The target was an ASCH domain-containing protein from Alphaproteobacteria, possibly one domain of a longer chain, and the binder was a 117-residue nanobody.

Target sequence: MTVPPAATPCRALSIKQPWAHHIVCGRKDVENRSWNTAYRGTLLVHAARSTAEDPDLIRRLDLPLGGIVGAVDVVECVTDHPSPWFFGPIGWVLANPRPLPFTLCRGRLGLFTPDLTARQWETIAVALTAGAGAS

Starting nanobody: QVQLQESGGGLVQPGGSLRLSCAASGSIGRIQNMGWYRQAPGKQREPVAISKGSGGTNYAEPVKGRFTISRDNAQNKVYLQMNSLKPEDTAVYYCWLTLVGGQDPSWGQGTQVTVSS

The predicted pose of the binder on its target:
Amino acid sequence: MTVPPAATPCRALSIKQPWAHHIVCGRKDVENRSWNTAYRGTLLVHAARSTAEDPDLIRRLDLPLGGIVGAVDVVECVTDHPSPWFFGPIGWVLANPRPLPFTLCRGRLGLFTPDLTARQWETIAVALTAGAGAS
Amino acid sequence: QVQLQESGGGLVQPGGSLRLSCAASGSIGRIQNMGWYRQAPGKQREPVAISKGSGGTNYAEPVKGRFTISRDNAQNKVYLQMNSLKPEDTAVYYCWLTLVGGQDPSWGQGTQVTVSS
């Protein structure tokens, strides 16, 4: 049984800049968390509002804050990985990075379903379908 | 099944140094990775450093050049040497480890580090 794309909203994860940018552009292939998840498949990348990690880079690149910036696929969660981006203890292995139109929304701790309008979800769904053919 | 005990935290002036230790005991299988996280008040836990079983290390950007992780595989201990401490390093520091073939990490109870003048 296949789940229709429009019937299953994607989950999101709030990630501080510039790490959200690095994930979406494909440089950062592992997200480090203290907790495991069974979630797999499309993950919306939400850029957190904080600039504390690297204020200068965020400013120089005008990195977006406080909204959805892209998507990846969560392939698996591991306790060890050869990537230079792995810090542990749990690495979420990410694939198929793609940018999405910036969509302002509040972040939440952990995995969350963004509180978006139907129009915003439609924009995201169209973008995800278009991006799926690019790799 | 695995117990972790941190020590070495305390109050220190900016520019000072501290050395944290963490000892693993109990039913210790094959340790894979060991590392440190920290949590400042009102903030999420964040990684600090990892010492991989393969011998590699990684450091979070804010601590590179100031902190050094090392481990003693014979005694199942991991250390964090913290130099040139800044007020933003104030946090509870947690050690953790993973086991080969293991599932979730084991965590210590944390040790407070306060950097204040």
């Amino acid at each position: 049984m296949t789940v229709p794309p429009a019937a299953t909203p994607c989950r999101a994860l709030s990630i501080k800049q510039p790490w959200a940018h690095h994930i979406v552009c494909g440089r950062k292939d592992v997200e480090n968390r203290s907790w495991n998840t069974a979630y797999r498949g499309t993950l919306l990348v939400h850029a957190a509002r904080s600039t504390a990690e690297d204020p200068d880079l965020i400013r120089r690149l005008d990195l977006p804050l406080g909204g959805i910036v892209g998507a990846v696929d969560v392939v698996e969660c591991v306790t060890d990985h050869p990537s230079p981006w792995f810090f542990g203890p749990i690495g979420w292995v990410l694939a198929n990075p793609r940018p999405l139109p910036f969509t302002l929304c509040r972040g939440r701790l952990g995995l969350f379903t963004p509180d978006l309008t139907a129009r915003q979800w439609e924009t995201i769904a169209v973008a995800l379908t278009a991006g799926a053919g690019a790799s | 099944q695995v117990q972790l005990q941190e020590s070495g935290g305390g109050l220190v002036q900016p520019g000072g140094s501290l050395r944290l230790s963490c000892a693993a005991s109990g039913s210790i299988g094959r340790i894979q990775n060991m590392g440190w996280y920290r949590q400042a008040p009102g903030k999420q836990r964040e990684p600090v450093a990892i010492s991989k079983g393969s011998g590699g290390t990684n450091y979070a950007e804010p601590v590179k050049g100031r902190f050094t992780i090392s481990r003693d595989n014979a005694q199942n201990k991991v250390y964090l040497q913290m130099n040139s401490l800044k007020p933003e390093d104030t946090a509870v520091y947690y050690c953790w480890l993973t086991l080969v073939g293991g599932q979730d990490p084991s965590w210590g109870q944390g040790t407070q580090v306060t950097v204040s003048s």

The site centred on the target's mostly loop stretch from Thr79 to Ile90, with Arg33, Ser34, Asn36, Glu53 and Leu109 nearby. Numbering ran sequentially along each chain, without an antibody scheme. Every structure and binding outcome here was computed, and nothing was measured.

The first variant was I50F+Y59A, both in CDR2. The binder's Ile50 rested against the target's Phe86 and Phe87, while Tyr59 only grazed Phe87. Swapping in the pair was predicted to leave an about equally good binder. Phe50 kept only the Phe87 contact, and Ala59 stayed peripheral. The binder's Lys52 gained a salt bridge to the target's Asp80, perhaps offsetting contacts lost at binder Tyr37 and Asn58. The starting design remained the running best.

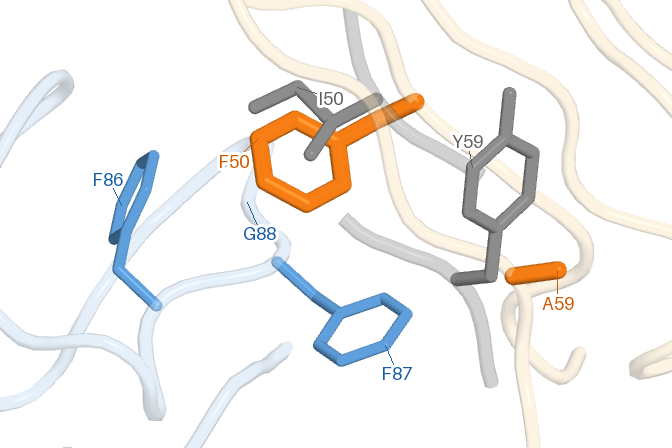
I50F+Y59A near target Phe86, Phe87 and Gly88, with old side chains gray, new ones orange and target residues blue. Here and below, any dashes link polar atoms that lie close in one sampled model; the text goes by what most predictions agree on, which may be fewer bonds.

I50V shortened the same isoleucine beside the two target phenylalanines. Predicted binding was roughly at parity with the running best. Val50 touched Phe87 alone, and binder Asn58 and Thr98 each lost a contact. The position seemed to tolerate a smaller hydrophobic group, but the substitution was not kept.

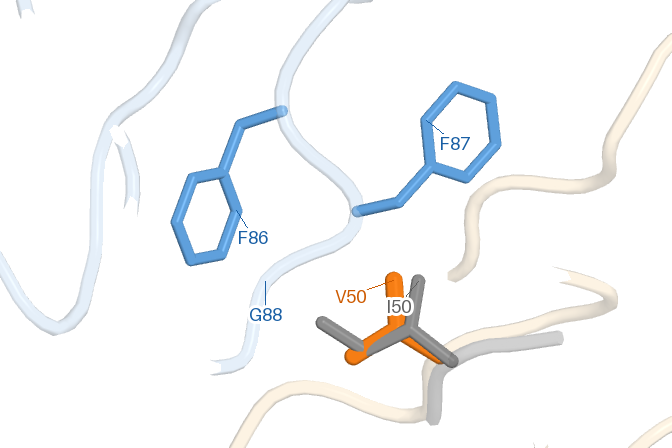
I50V beside target Phe86, Phe87 and Gly88.

I50K replaced that nonpolar contact with a charged side chain. For this binder, it was predicted to hinder binding severely, and no reliable pose emerged. Burying an amine against the two phenylalanines probably cost too much lost hydration.

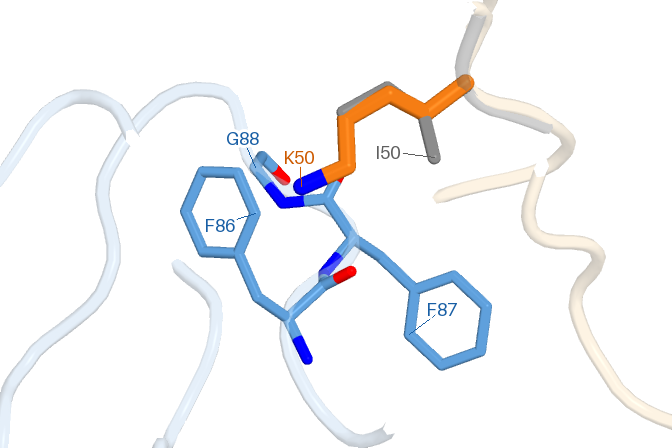
I50K overlaid on the earlier pose, with target Phe86, Phe87 and Gly88.

N33D altered a CDR1 asparagine that hydrogen-bonded to the target's Thr79 backbone and Asp80. Following it, the modelled complex was far less stable, with no dependable placement. Aspartate has nearly the same shape, but it lacks the amide donor and would likely have repelled Asp80.

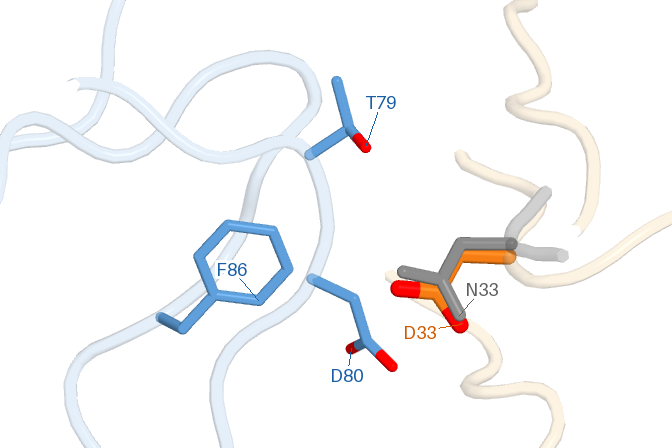
N33D with target Thr79, Asp80 and Phe86.

N33L put a hydrocarbon in place of the same two hydrogen bonds. The prediction was that it weakened binding greatly, and again the pose was unresolved. Since a neutral replacement also failed, the asparagine's bonds themselves appeared to matter, beyond any charge repulsion.

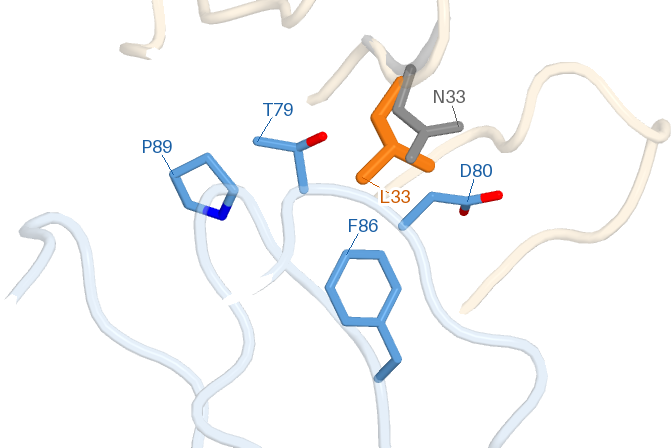
N33L overlaid on the earlier pose, with target Thr79, Asp80, Phe86 and Pro89.

I50Y+G102N changed the isoleucine on the phenylalanine pair and a CDR3 glycine that brushed the target's Thr79. Swapping these in was predicted to leave a much weaker binder, without a trustworthy pose. Phenylalanine had been tolerated at 50, so tyrosine's hydroxyl was a suspect, but losing the glycine's flexibility could equally have been responsible.

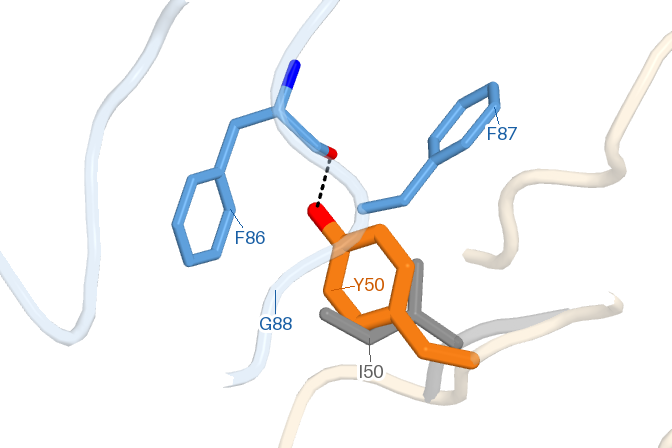
I50Y near target Phe86, Phe87 and Gly88.

G102N+Q103G changed that glycine and its neighbour Gln103, which lay lightly against the target's Asn36, Thr79 and Ile90. Computed binding showed a loss relative to the running best, and the binder could not be placed with confidence. Such slight contacts explained little; moving the glycine may have altered the loop's preferred shape.

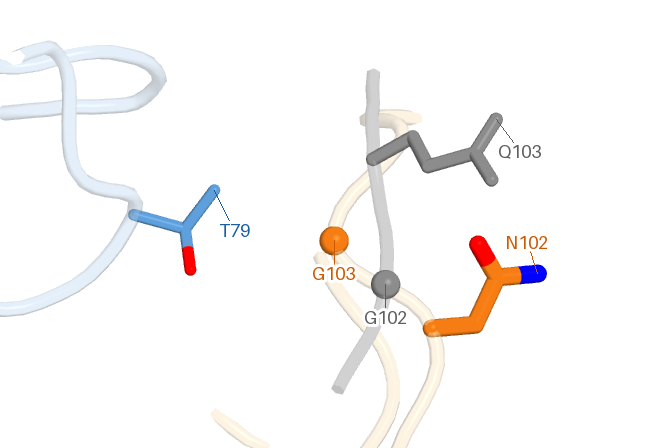
G102N+Q103G near target Thr79.

K52N shortened a CDR2 lysine that hydrogen-bonded to the backbone of the target's His81. For this binder, the change was predicted to hinder binding, and it gave no settled pose. Asparagine presumably lacked the reach for that bond, as well as a positive charge to complement nearby Asp80.

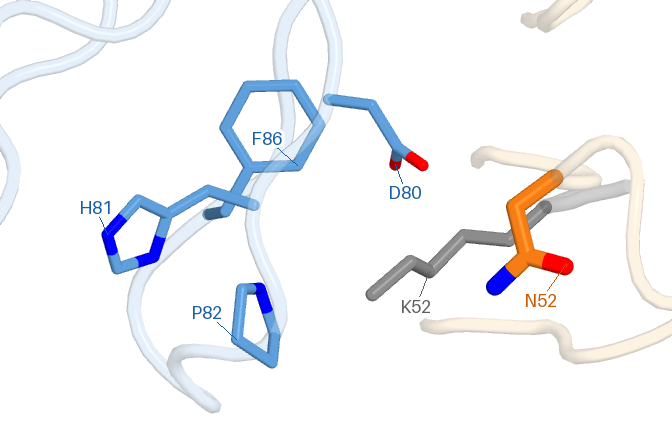
K52N with target Asp80, His81, Pro82 and Phe86.

N58D+P105R altered both CDR2 and CDR3. The binder's Asn58 bonded to the target's Pro84 backbone and leaned on Phe87, while Pro105 sat against Pro89 and Ile90. Following the pair, the predicted complex was much less stable and its geometry uncertain. Aspartate cannot donate to a backbone carbonyl, and arginine may have been a poor fit for the compact nonpolar contact; either could have accounted for the loss.

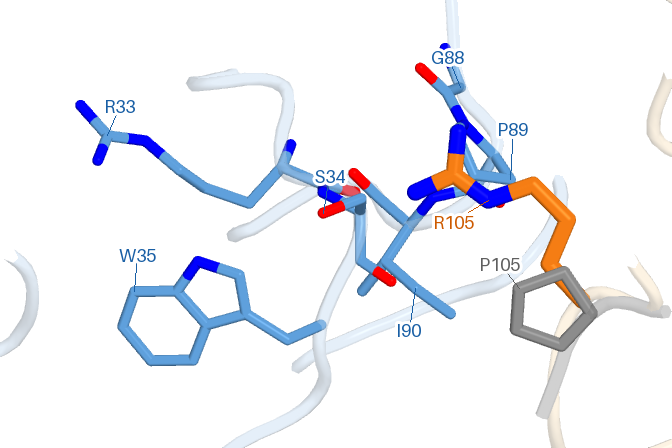
P105R overlaid on the earlier pose, with target Arg33, Ser34, Trp35, Gly88, Pro89 and Ile90.

Q103R replaced the CDR3 glutamine that skimmed the target's Asn36, Thr79 and Ile90. The expectation from the model was that it strengthened binding. Arg103 formed a backbone hydrogen bond to Asn36. As the bond used the main chain, arginine may have helped indirectly, by settling the loop. This variant became the running best, and its model also had binder Lys52 salt-bridged to target Asp80.

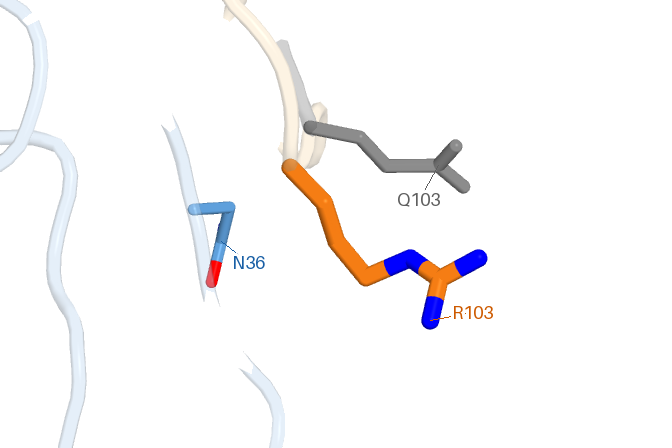
Q103R beside target Asn36.

Q32Y+N33L changed two CDR1 residues. Gln32 hydrogen-bonded to the target's Thr79 and lay against Thr79 and Asp80, while Asn33 bonded to both. Swapping in the pair was predicted to leave a far weaker binder, with no credible pose. N33L had already been very damaging alone, so little could be learned about Tyr32.

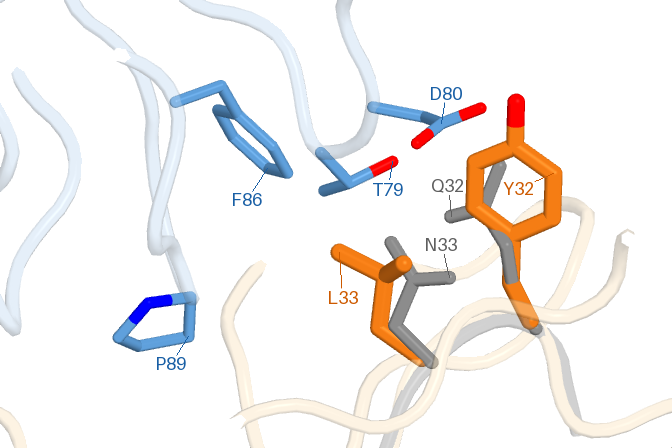
Q32Y+N33L overlaid on the earlier pose, with target Thr79, Asp80, Phe86 and Pro89.

K52N+R103H replaced the lysine engaging the target's Asp80 and His81 and the arginine bonded to Asn36. Predicted binding fell far below the running best. Asn52 made no lasting contact, His103 merely brushed Thr79, and binder Tyr37 lost its packing on target Gly88. Polar anchors had gone from two loops at once, which plausibly explained the size of the loss.

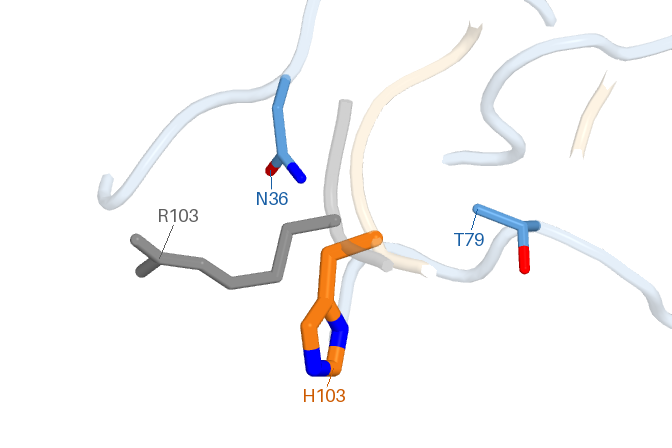
R103H with target Asn36 and Thr79.

T98Y+R103I changed CDR3 at Thr98, which rested on the target's Thr79, and at Arg103, the partner of Asn36. For this binder, the pair was predicted to hinder binding strongly. Tyr98 reached both Thr79 and Ile90, and binder Asn58 gained a bond to the Phe86 backbone, but Ile103 had no stable partner. The binder's Asn33 also lost its bond to Asp80, and Pro105 left Ile90. The added packing apparently did not repay those losses.

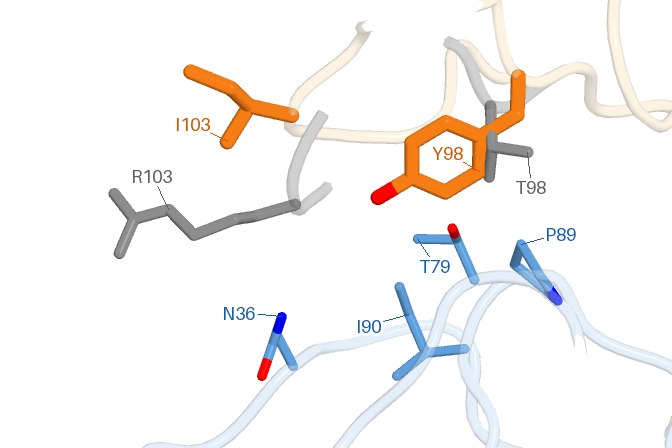
T98Y+R103I with target Asn36, Thr79, Pro89 and Ile90.

Q32E+I50M replaced the glutamine on the target's Thr79 and Asp80 and the isoleucine on Phe86 and Phe87. Following these substitutions, the modelled complex was more stable. Glu32 kept the glutamine's contacts, despite bringing a like charge close to Asp80, and Met50 touched both rings. Binder Asn58 gained a bond to the Phe86 backbone, while Tyr37 lost packing on Gly88. Flexible methionine may have fitted the rings better, though neither substitution was tested alone. Both were carried into the new running best.

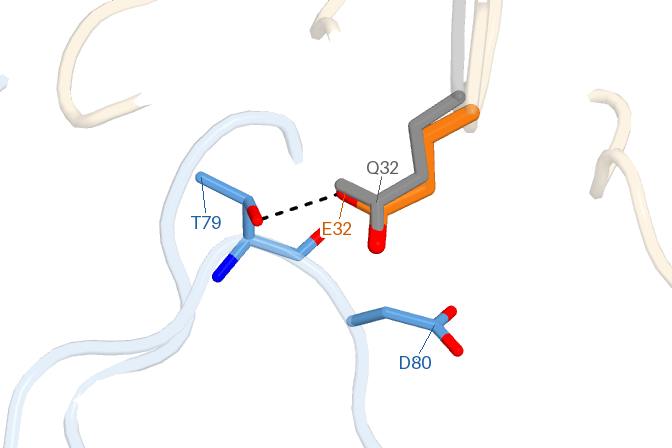
Q32E beside target Thr79 and Asp80.

M50W+G102Y enlarged the methionine on the phenylalanine pair and the glycine grazing the target's Thr79. The forecast was that this weakened binding sharply. The binder adopted a different pose, with Trp50 on the target's Pro82 and Tyr102 just reaching Asp54. One or both large rings probably could not fit the original arrangement.

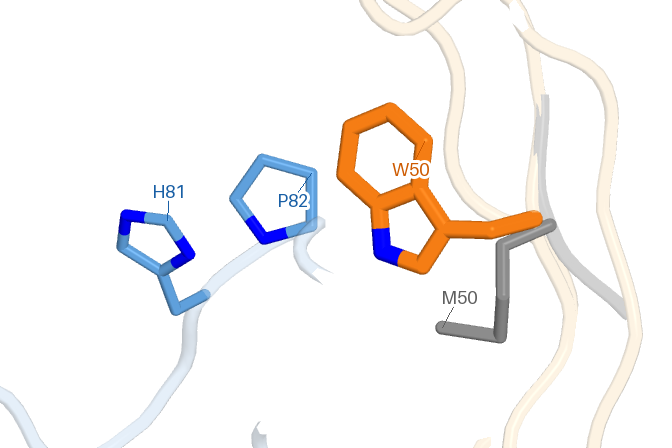
M50W with target His81 and Pro82, the old binder overlaid on the new pose.

E32D+N33S shortened both CDR1 residues that engaged the target's Thr79 and Asp80. Swapping them in was predicted to leave a much weaker binder. Asp32 kept the Thr79 bond and the like-charge approach to Asp80 but lost its packing, and Ser33 hardly reached Thr79. Binder Ser54 gained bonds to Asp80 and Tyr37 regained Gly88, yet the Lys52 salt bridge disappeared, along with contacts to target Ser34 and Leu109. The shorter residues seemed unable to hold the polar network together.

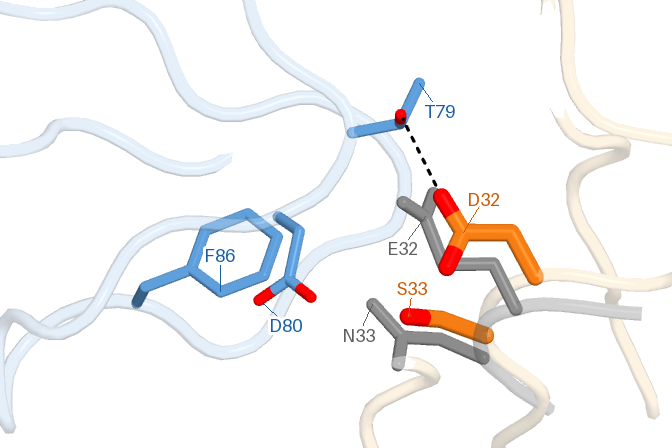
E32D+N33S with target Thr79, Asp80 and Phe86.

M50W+R103F put aromatics in place of the methionine on the target's Phe86 and Phe87 and the arginine bonded to Asn36. Computed binding showed a large loss relative to the running best, with no convincing pose. Both tryptophan variants had now fared badly, consistent with limited room at 50, although each carried a second substitution.

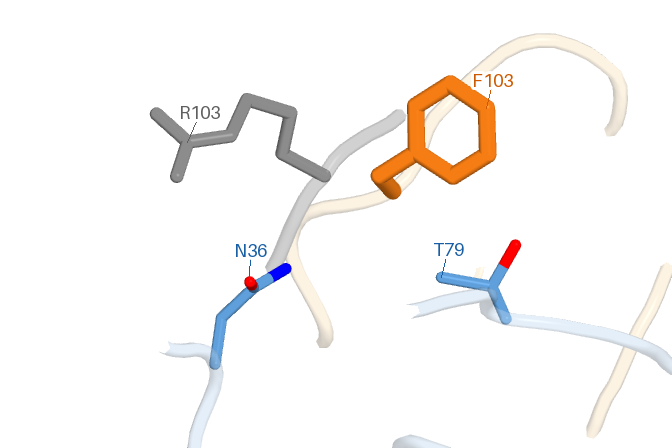
R103F overlaid on the earlier pose, with target Asn36 and Thr79.

G56T+N58R changed CDR2 at Gly56, which had no persistent target contact, and at Asn58, which bonded to the target's Phe86 backbone and leaned on Phe87. For this binder, the pair was predicted to help binding. Thr56 still made no regular contact, whereas Arg58 bonded to the backbones of Ser83 and Phe86 and lay against Pro84 and Phe87. Arginine's length and multiple donors likely suited this loop's carbonyls, though a contribution from Thr56 could not be excluded. Both were kept.

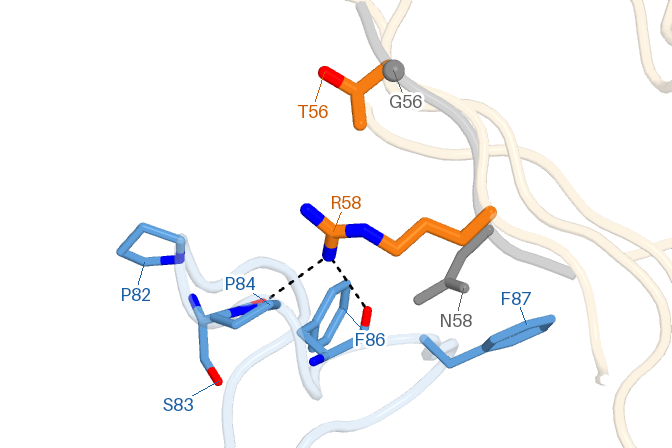
G56T+N58R with target Pro82, Ser83, Pro84, Phe86 and Phe87.

That variant was the best overall, carrying Q32E+I50M+G56T+N58R+Q103R. It was predicted to bind far better than the start, and its interface was modelled with confidence.

Final nanobody: QVQLQESGGGLVQPGGSLRLSCAASGSIGRIENMGWYRQAPGKQREPVAMSKGSGTTRYAEPVKGRFTISRDNAQNKVYLQMNSLKPEDTAVYYCWLTLVGGRDPSWGQGTQVTVSS

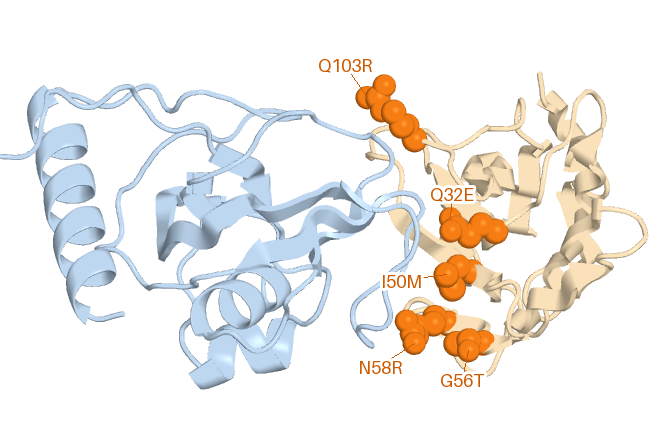
The final complex, with the target pale blue, the binder pale orange and side chains differing from the start as orange spheres.

Overall, the predictions favored a polar grip on the target's Thr79, Asp80 and His81. On the binder, that meant asparagine at 33, where every variant with a replacement fared badly, a long positive lysine at 52, and glutamine or glutamate at 32. The target's Phe86 and Phe87 suited a moderately sized hydrophobic residue at binder position 50, with methionine in the best design. Arginine at 58 supplied donors to that loop's backbone, and arginine at 103 favored a backbone bond to the target's Asn36. Binder Tyr37, Trp96, Pro105 and Trp107 covered the patch around target Pro89 and Thr98 rested on Thr79, though none was tested alone.

The predictions argued against lysine at 50, aspartate or leucine at 33, and asparagine at 52. On the weaker evidence of paired substitutions, they also disfavored tyrosine or tryptophan at 50, aspartate at 58, bulkier residues at 98 and 105, and replacing Gly102 or Arg103.